The target is the DUF2007 domain-containing protein from Streptomyces.

Target sequence: MATTHEPQEADPYMATETLRAALGEAGIIFPSLGVDFGSPYLGLVQLGCVRADVAIRLAEHLRRGGPRSGQ

Starting antibody Fv, numbered sequentially along each chain: VH: QVQLVQSGAEVKKPGASVKVSCKASGYTFTRSAIHWVRQAPGQGLEWMGNISPDNGNTNYAEKFKNRVTMTRDTSISTAYMELSRLRSDDTAVYYCARLDFPGTTDYWGQGTLVTVSS VL: DIVMTQSPLSLPVTPGEPASISCRSSQNLDYGDRKRAVEWYLQKPGQSPQLLIYKASNRFSGVPDRFSGSGSGTDFTLKISRVEAEDVGVYYCFQVLETPFTFGQGTKVEIK

Backbone model:
């Protein structure tokens, strides 16, 4: 029996790998994607910098994938 | 069975550079950062910086920022620390240590003695 | 840089008796999620450091329950409820709130 119903803290390495795979399905690469080890207890994922055209492609992909996006 | 195995002891002259290696085994190398920590004879521990093997990102202590370079080769699961323009007060044991989620440094290399003398 | 100040710097103990080591930081070490960014290490003579406590109070795997950590904000304590001969060495506190990460000066625990 669990002692609490709070969500487990996400593993930032697993979150990084999950995001990398999803970006790869869209043909998108974040070159500096990784866990942030400057503040280790925060569990942060560093997204890094991307080219502007990559950011636009990501934005377009996200809008197409939304629950009520169409067309 | 996580292991961090460091390169052997080195003797250097002032003004030279030294590059210490740290070969990791027993875990997914790109999952965890590597800290570098040094200890001068009879002194305490001093954090120098860390590197994420996944993307090569580094965090350096300001004291070393102009003289230290931390790199890695993921194909051989090895991290490196290079310290340039050595002086006698750089004589120390240099350790690598694994930083894993949730942010603990749980395994240490055996240490590498670097002696800087004229 | 965050300064970590340990007290005492030398701690002679009798086996079987308690020991207590204080660490004070120059800045608050609490993250906003009740995560204290403090770790405790033991370096036994001739060995590499080993992790004892993380997040101020969590014992690392395999560390005996005679070791406990406590504190928040700027004041942190490591306690050994009954010192054993194998516990001799130098104890360090270590902050991981922000770079550069910093150690305390160390507390040498030895059997008297």
């Amino acid at each position: 029996m669990a002692t609490t119903h709070e969500p487990q803290e996400a593993d930032p390495y697993m979150a990084t790998e999950t995001l990398r795979a999803a970006l790869g399905e869209a043909g998108i690469i974040f070159p500096s994607l990784g866990v942030d080890f400057g503040s280790p207890y925060l569990g942060l994922v560093q997204l890094g910098c991307v080219r502007a055209d990559v950011a636009i492609r990501l934005a377009e992909h996200l809008r197409r994938g939304g629950p009520r996006s169409g067309q | 069975q996580v292991q961090l195995v460091q390169s052997g002891a080195e003797v250097k002259k002032p003004g030279a550079s030294v590059k210490v290696s740290c070969k990791a085994s027993g875990y997914t190398f790109t999952r965890s950062a590597i800290h570098w920590v040094r200890q001068a004879p009879g002194q305490g521990l001093e954090w120098m910086g860390n590197i994420s093997p996944d993307n090569g990102n580094t965090n350096y202590a300001e004291k070393f920022k102009n003289r230290v370079t931390m790199t890695r080769d993921t194909s051989i699961s090895t991290a490196y620390m290079e310290l340039s323009r050595l002086r006698s007060d750089d004589t120390a044991v240099y350790y690598c240590a694994r930083l894993d989620f949730p942010g603990t440094t749980d395994y240490w290399g055996q240490g590498t003695l670097v002696t800087v003398s004229s | 840089d965050i300064v970590m100040t340990q007290s005492p710097l030398s701690l002679p103990v009798t086996p079987g008796e308690p020991a207590s080591i204080s660490c004070r930081s120059s800045q608050n070490l609490d993250y906003g999620d009740r995560k204290r960014a403090v770790e405790w290490y033991l370096q036994k003579p001739g060995q590499s450091p080993q992790l004892l406590i993380y997040k101020a109070s969590n014992r690392f795997s395999g560390v005996p329950d005679r070791f406990s950590g406590s504190g928040s904000g700027t004041d942190f304590t490591l306690k050994i409820s009954r010192v054993e001969a194998e516990d001799v060495g130098v104890y360090y506190c270590f902050q991981v709130l922000e770079t550069p990460f910093t150690f305390g000066q160390g507390t040498k625990v030895e059997i008297k």

All structures and binding outcomes described here are computer predictions, not laboratory measurements.

Problem: How does heavy-chain T30S + light-chain E39N compare with the starting design?

Solution: It is predicted to bind worse, so the start remains the working design. In CDR-L1, light-chain E39 originally lies against target Y41 and hydrogen-bonds to it, whereas heavy-chain T30 only grazes target Y13. The shorter asparagine may not reach the tyrosine, but the variant has no reliable pose to show this.

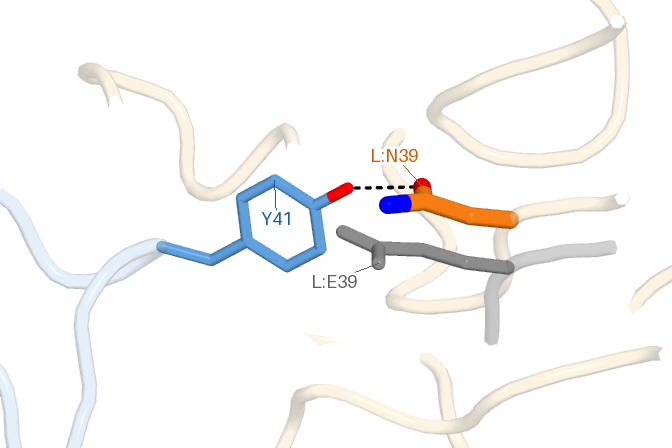
Light-chain E39N beside target Y41, with the old side chain gray, the new one orange and the target blue. These views use one predicted model apiece and draw its polar contacts as dashes; the text counts only contacts that most of the models share.

Problem: What does heavy-chain D54K + light-chain L97R do?

Solution: It scores above the start and becomes the working design. In CDR-H2, heavy-chain D54 forms a salt bridge with target R20 but sits near like-charged E17. Lysine reverses this, pairing with E17 and lying near R20. Light-chain position 97 skims target G38 and S39 either way, so the contacts do not clearly explain the gain.

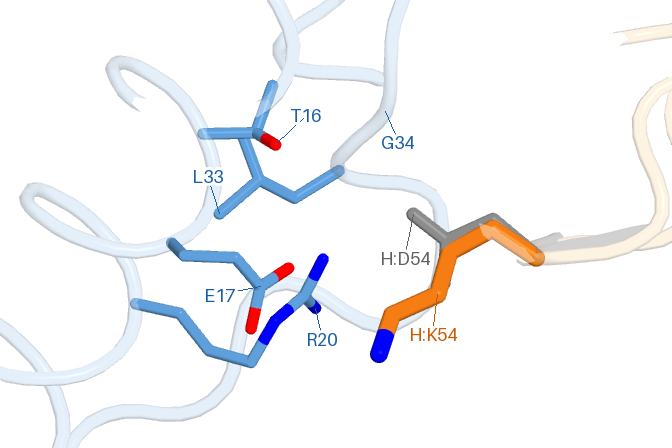
Heavy-chain D54K near target E17 and R20.

Problem: How does heavy-chain S32Y + S52N fare?

Solution: It scores about level with the working design and is not kept. In CDR-H2, heavy-chain N52 still rests against target F37 and adds a hydrogen bond to the target V35 backbone. CDR-H3 contacts also shift: heavy-chain L99 leaves target F37 and P40, heavy-chain F101 moves from target E9 to P40, and heavy-chain P102 meets target Y41. Gains and losses may cancel.

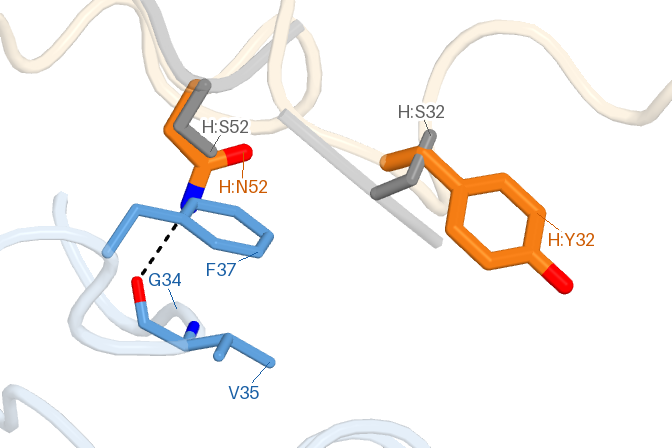
Heavy-chain S52N + S32Y with target G34, V35 and F37.

Problem: What follows from heavy-chain S52I + L99W + light-chain V38W?

Solution: By the model, this variant is far less likely to bind, and it is dropped. It cannot be placed with confidence. Beforehand, heavy-chain S52 and L99 both touch target F37, and light-chain V38 brushes target Y41. Bulkier side chains may crowd these target rings.

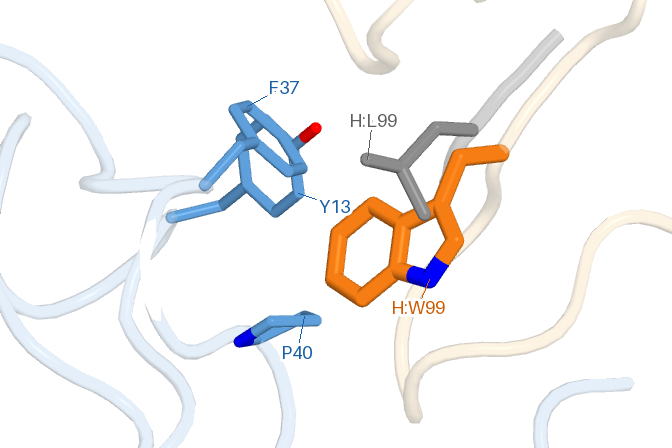
Heavy-chain L99W among target Y13, F37 and P40.

Problem: What is the effect of heavy-chain S32F + S52M + K54T?

Solution: It is computed to be strongly unfavorable and is discarded. Heavy-chain M52 keeps the contact with target F37, and the CDR-H3 contacts shift as they do with S32Y + S52N. Heavy-chain T54 loses the salt bridge to target E17, suggesting that a charge is useful here, although the methionine could also be responsible.

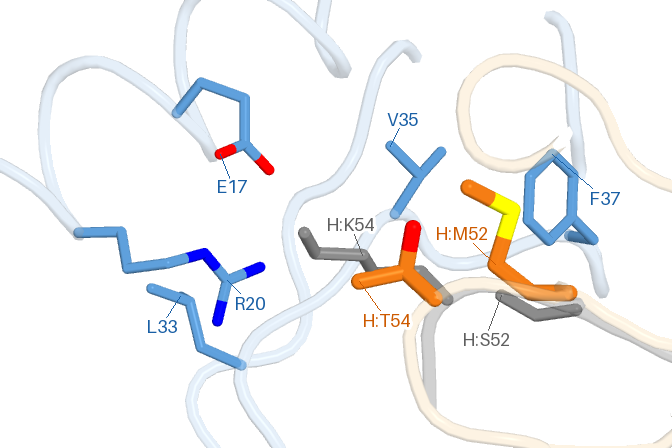
Heavy-chain K54T + S52M with target E17, R20 and F37.

Problem: Where does heavy-chain S32Y + light-chain G32K + T99A rank?

Solution: It is predicted to bind better and is carried forward. In CDR-L3, light-chain A99 stays against target G38 and gains a backbone-to-backbone hydrogen bond with it. Glycine has no side chain, so a small partner plausibly lets the main chains approach. Light-chain K32 has no lasting target contact, and heavy-chain Y32 only grazes target F37. The CDR-H3 shift recurs, but having also accompanied level and poor outcomes, it cannot alone explain this one.

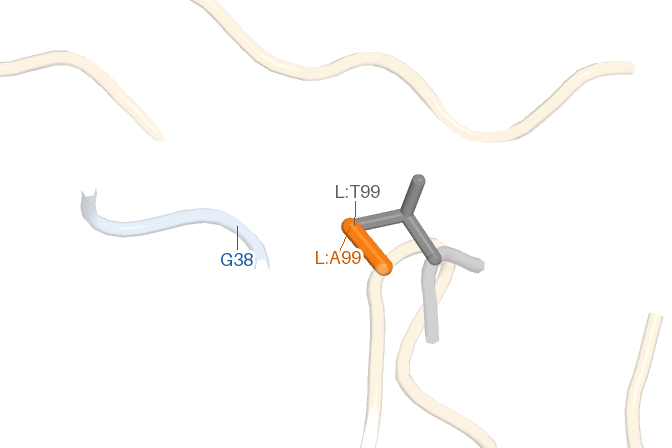
Light-chain T99A beside target G38.

Problem: What happens with light-chain R97L + E98Q?

Solution: The variant scores far below the working design and is set aside. Both CDR-L3 positions touch target G38 and S39 only lightly, before and after, while light-chain K35 loses its contact with target Y41. These modest changes leave the size of the drop unexplained.

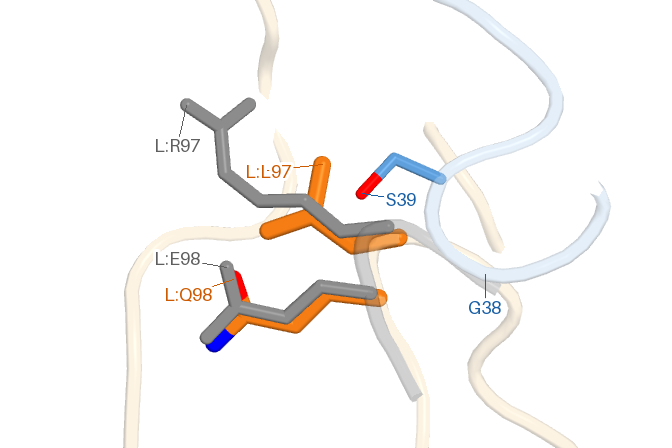
Light-chain R97L + E98Q near target G38 and S39.

Problem: How does the design respond to light-chain Y31F + K55F?

Solution: It is predicted to bind much worse, and neither mutation stays. Light-chain F31 in CDR-L1 still meets target Y41 and L42, and light-chain F55 in CDR-L2 still meets Y41. However, light-chain K35 loses both its salt bridge to target E9 and its contact with Y41, so the cost may be indirect.

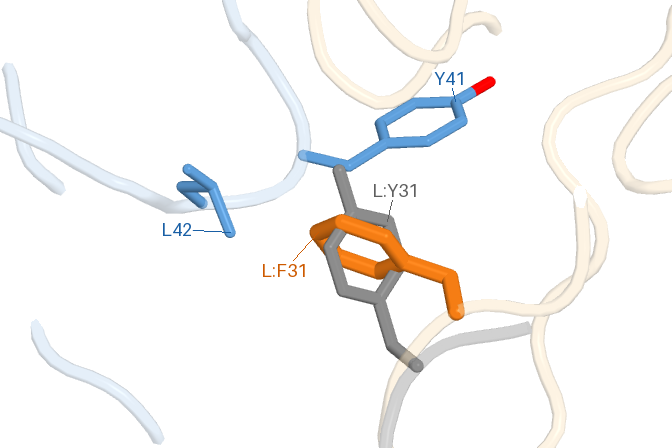
Light-chain Y31F with target Y41 and L42.

Problem: What comes of heavy-chain S52I + light-chain A99V?

Solution: The pair is computed to be highly unfavorable and is rejected. No dependable pose emerges. Both new side chains branch close to the backbone, which may obstruct the approach that heavy-chain S52 allows to target F37, or the backbone bond between light-chain A99 and target G38.

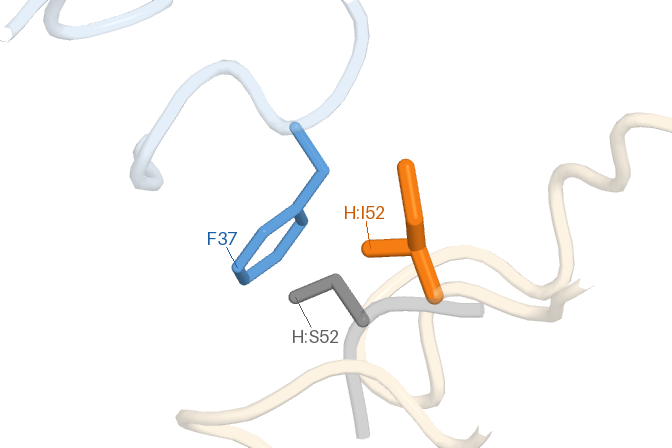
Heavy-chain S52I beside target F37.

Problem: How does heavy-chain S52N + light-chain E98N compare?

Solution: It is more likely to bind, by the model, and becomes the working design. Heavy-chain N52 again bonds to the target V35 backbone while touching F37. Light-chain N98 turns a glancing contact into a hydrogen bond with target S39. Short amides seem suited to the polar groups of this target loop. Since S52N earlier appears in a level variant, the gain may depend on E98N or on the changed surroundings.

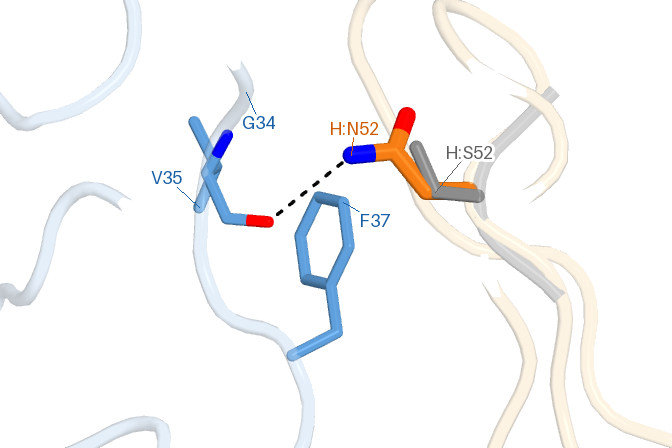
Heavy-chain S52N with target G34, V35 and F37.

Problem: What does heavy-chain N52S + F101Y + light-chain Y31V do?

Solution: It scores below the working design, which stands. Heavy-chain S52 gives up the bond to target V35, and light-chain V31 keeps target Y41 but loses L42. In CDR-H3, heavy-chain Y101 reaches target Y41 as well as P40, apparently without making up the difference.

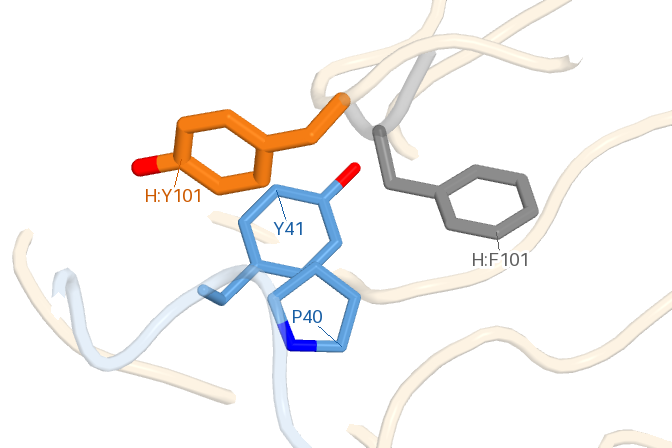
Heavy-chain F101Y near target P40 and Y41.

Problem: How does light-chain Y31E + R97L + N98E fare?

Solution: It is predicted to bind worse and is not adopted. Light-chain E31 loses the tyrosine's contacts with target Y41 and L42, a largely hydrophobic patch that probably suits a carboxylate poorly. Light-chain E98 also forfeits the bond to target S39, while position 97 stays peripheral.

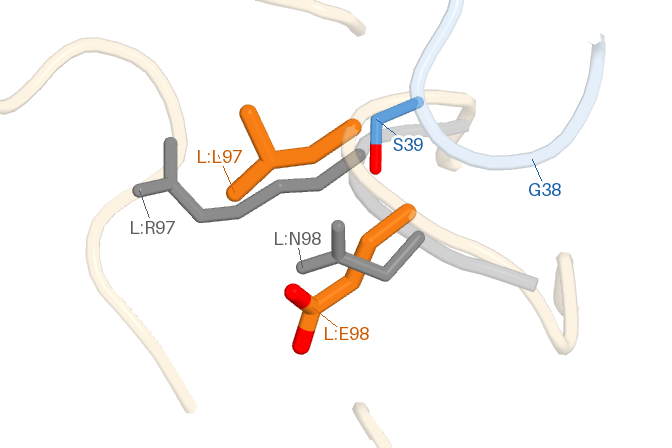
Light-chain R97L + N98E beside target G38 and S39.

Problem: What is the outcome of heavy-chain N55V + light-chain A99Q?

Solution: It scores far below the working design and is dropped. In CDR-H2, valine still touches target S32 but cannot make asparagine's hydrogen bond to that backbone. Light-chain Q99 bonds to target G38 through its side chain instead of its main chain. Light-chain N98 and F101 lose contacts with target S39 and G38, respectively. New bonds from light-chain K35 and E39 to target Y41 evidently do not compensate.

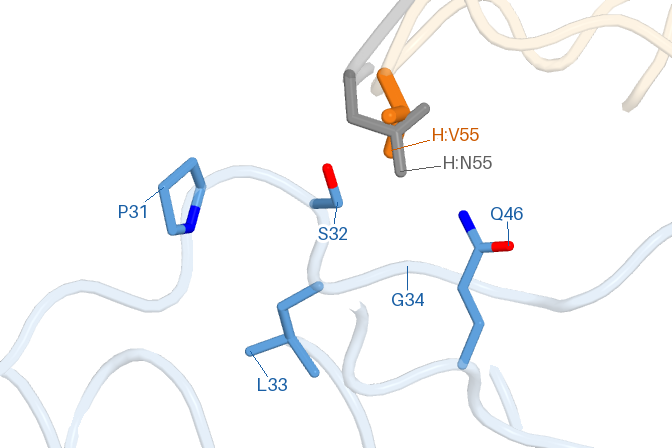
Heavy-chain N55V with target P31, S32 and L33.

Problem: What results from heavy-chain N52R + P102A + light-chain F101L?

Solution: The model finds it much less likely to bind, so it is discarded. Its placement is uncertain. Arginine may be too long for the spot beside target V35 and F37. The other mutations shrink residues that touch target Y41 (heavy-chain P102) and target G38 and P40 (light-chain F101).

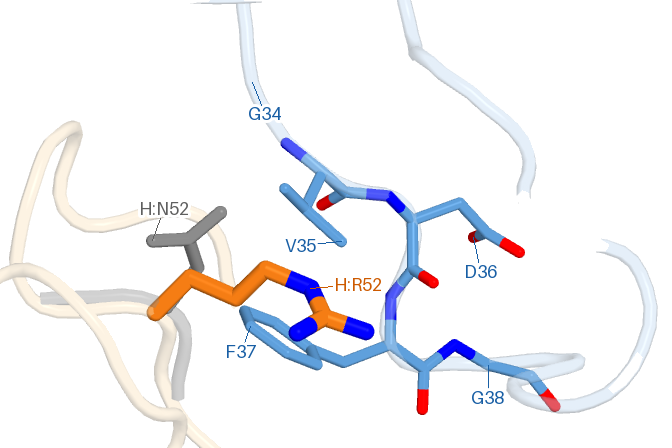
Heavy-chain N52R, overlaid on the earlier design's pose, near target V35, D36 and F37.

Problem: Where does heavy-chain N52H + light-chain Y31R rank?

Solution: It is predicted to bind far worse and is left behind. Without a trustworthy pose, the reasons are tentative. Histidine may fail to reproduce asparagine's bond to target V35, and arginine puts a charge where an aromatic ring lies against target Y41 and L42.

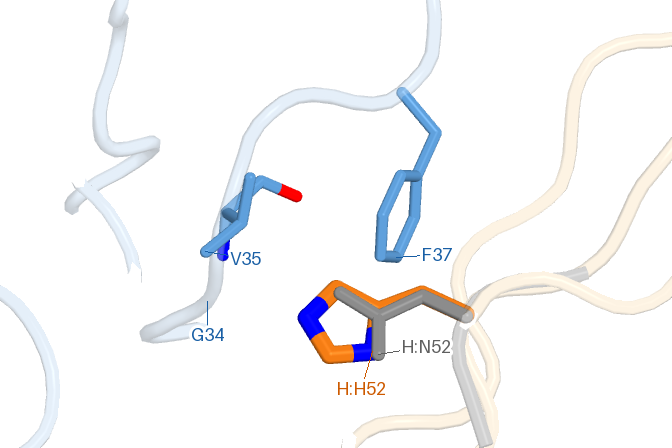
Heavy-chain N52H with target G34, V35 and F37.

Problem: What happens with heavy-chain K54D + P102M + light-chain D30V?

Solution: The combination is computed to be favorable and becomes the working design. By this stage heavy-chain K54 has no bridge to target E17 and merely sits near like-charged R20. Aspartate restores the R20 salt bridge, though it lies close to E17. Heavy-chain M102 keeps the contact with target Y41, and neighboring heavy-chain F101 gains a backbone hydrogen bond to that tyrosine, perhaps because removing proline frees CDR-H3. Light-chain V30 makes no stable target contact. No one mutation can take the credit.

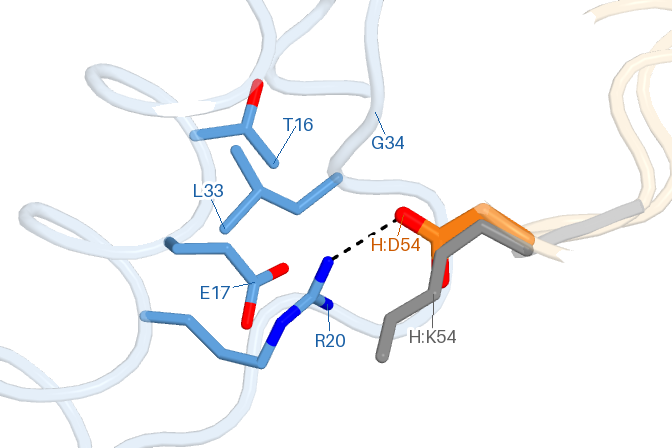
Heavy-chain K54D near target E17 and R20.

Problem: What is the effect of heavy-chain M102K + light-chain Y31V + N98E?

Solution: Predicted binding is about unchanged, and the working design stays. Heavy-chain K102 leaves target Y41, but heavy-chain F101 now rests against that ring, possibly compensating. Light-chain V31 again loses target L42. Light-chain N98 already lacks its bond to target S39 in the working design, so replacing it may cost little.

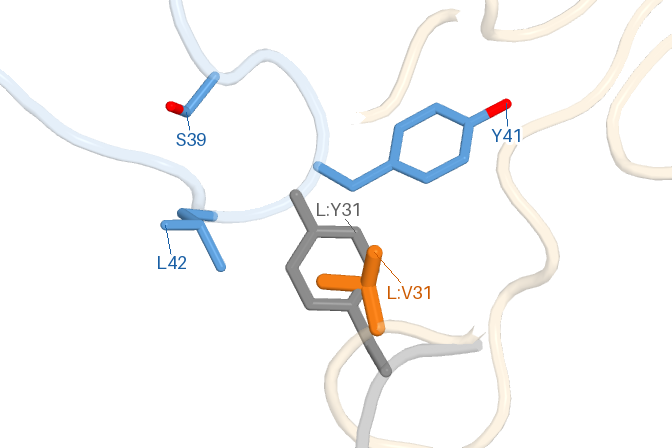
Light-chain Y31V with target S39, Y41 and L42.

Problem: How does heavy-chain A33L + light-chain K35R + R97T compare?

Solution: It scores far below the working design and is rejected. The model finds no convincing pose. In CDR-H1, heavy-chain A33 sits directly against target F37, where leucine may not fit. Changing light-chain K35, which touches target Y41, or the peripheral light-chain R97 could also contribute.

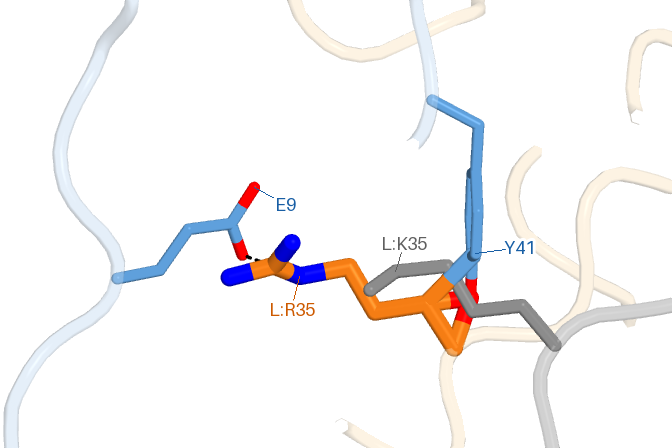
Light-chain K35R near target E9 and Y41.

The best design overall comes from the heavy-chain K54D + P102M + light-chain D30V variant and is predicted to bind far better than the start. It carries heavy-chain S32Y + S52N + P102M and light-chain D30V + G32K + L97R + E98N + T99A, with heavy-chain position 54 back at aspartate.

Final sequence: VH: QVQLVQSGAEVKKPGASVKVSCKASGYTFTRYAIHWVRQAPGQGLEWMGNINPDNGNTNYAEKFKNRVTMTRDTSISTAYMELSRLRSDDTAVYYCARLDFMGTTDYWGQGTLVTVSS VL: DIVMTQSPLSLPVTPGEPASISCRSSQNLVYKDRKRAVEWYLQKPGQSPQLLIYKASNRFSGVPDRFSGSGSGTDFTLKISRVEAEDVGVYYCFQVRNAPFTFGQGTKVEIK

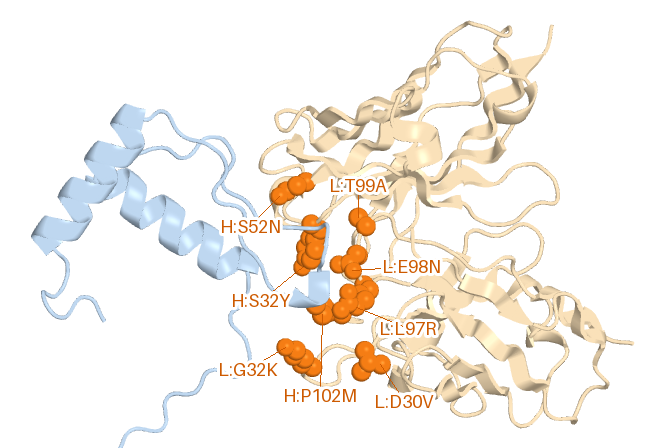
The whole final complex, with the target pale blue, the binder pale orange and side chains that differ from the start as orange spheres.

The predictions favor a binder that hydrogen-bonds along the target's backbone from S32 to G38 and surrounds target F37, P40 and Y41. Heavy-chain asparagines N50, N52 and N55 bond to the backbone of target F37, V35 and S32, respectively, while heavy-chain N57 reaches target Q46. Small residues appear to suit the close approaches: heavy-chain A33 at target F37 and light-chain A99 at target G38.

The aromatic F101 of each antibody chain covers target P40. Target Y41 is enclosed by heavy-chain M102 and light-chain Y31, K35, A37, K55 and V96, all of which offer nonpolar surface. Heavy-chain R31 and D54 add salt bridges to target D11 and R20. Light-chain R97 also looks worth keeping: its contacts are faint, but every variant that replaces it scores lower.

The predictions disfavor bulky residues at heavy-chain positions 33 and 52, side chains larger than alanine at light-chain position 99, a charge at light-chain position 31, and loss of the amide at heavy-chain position 55. Because every variant combines mutations, each of these preferences remains an inference.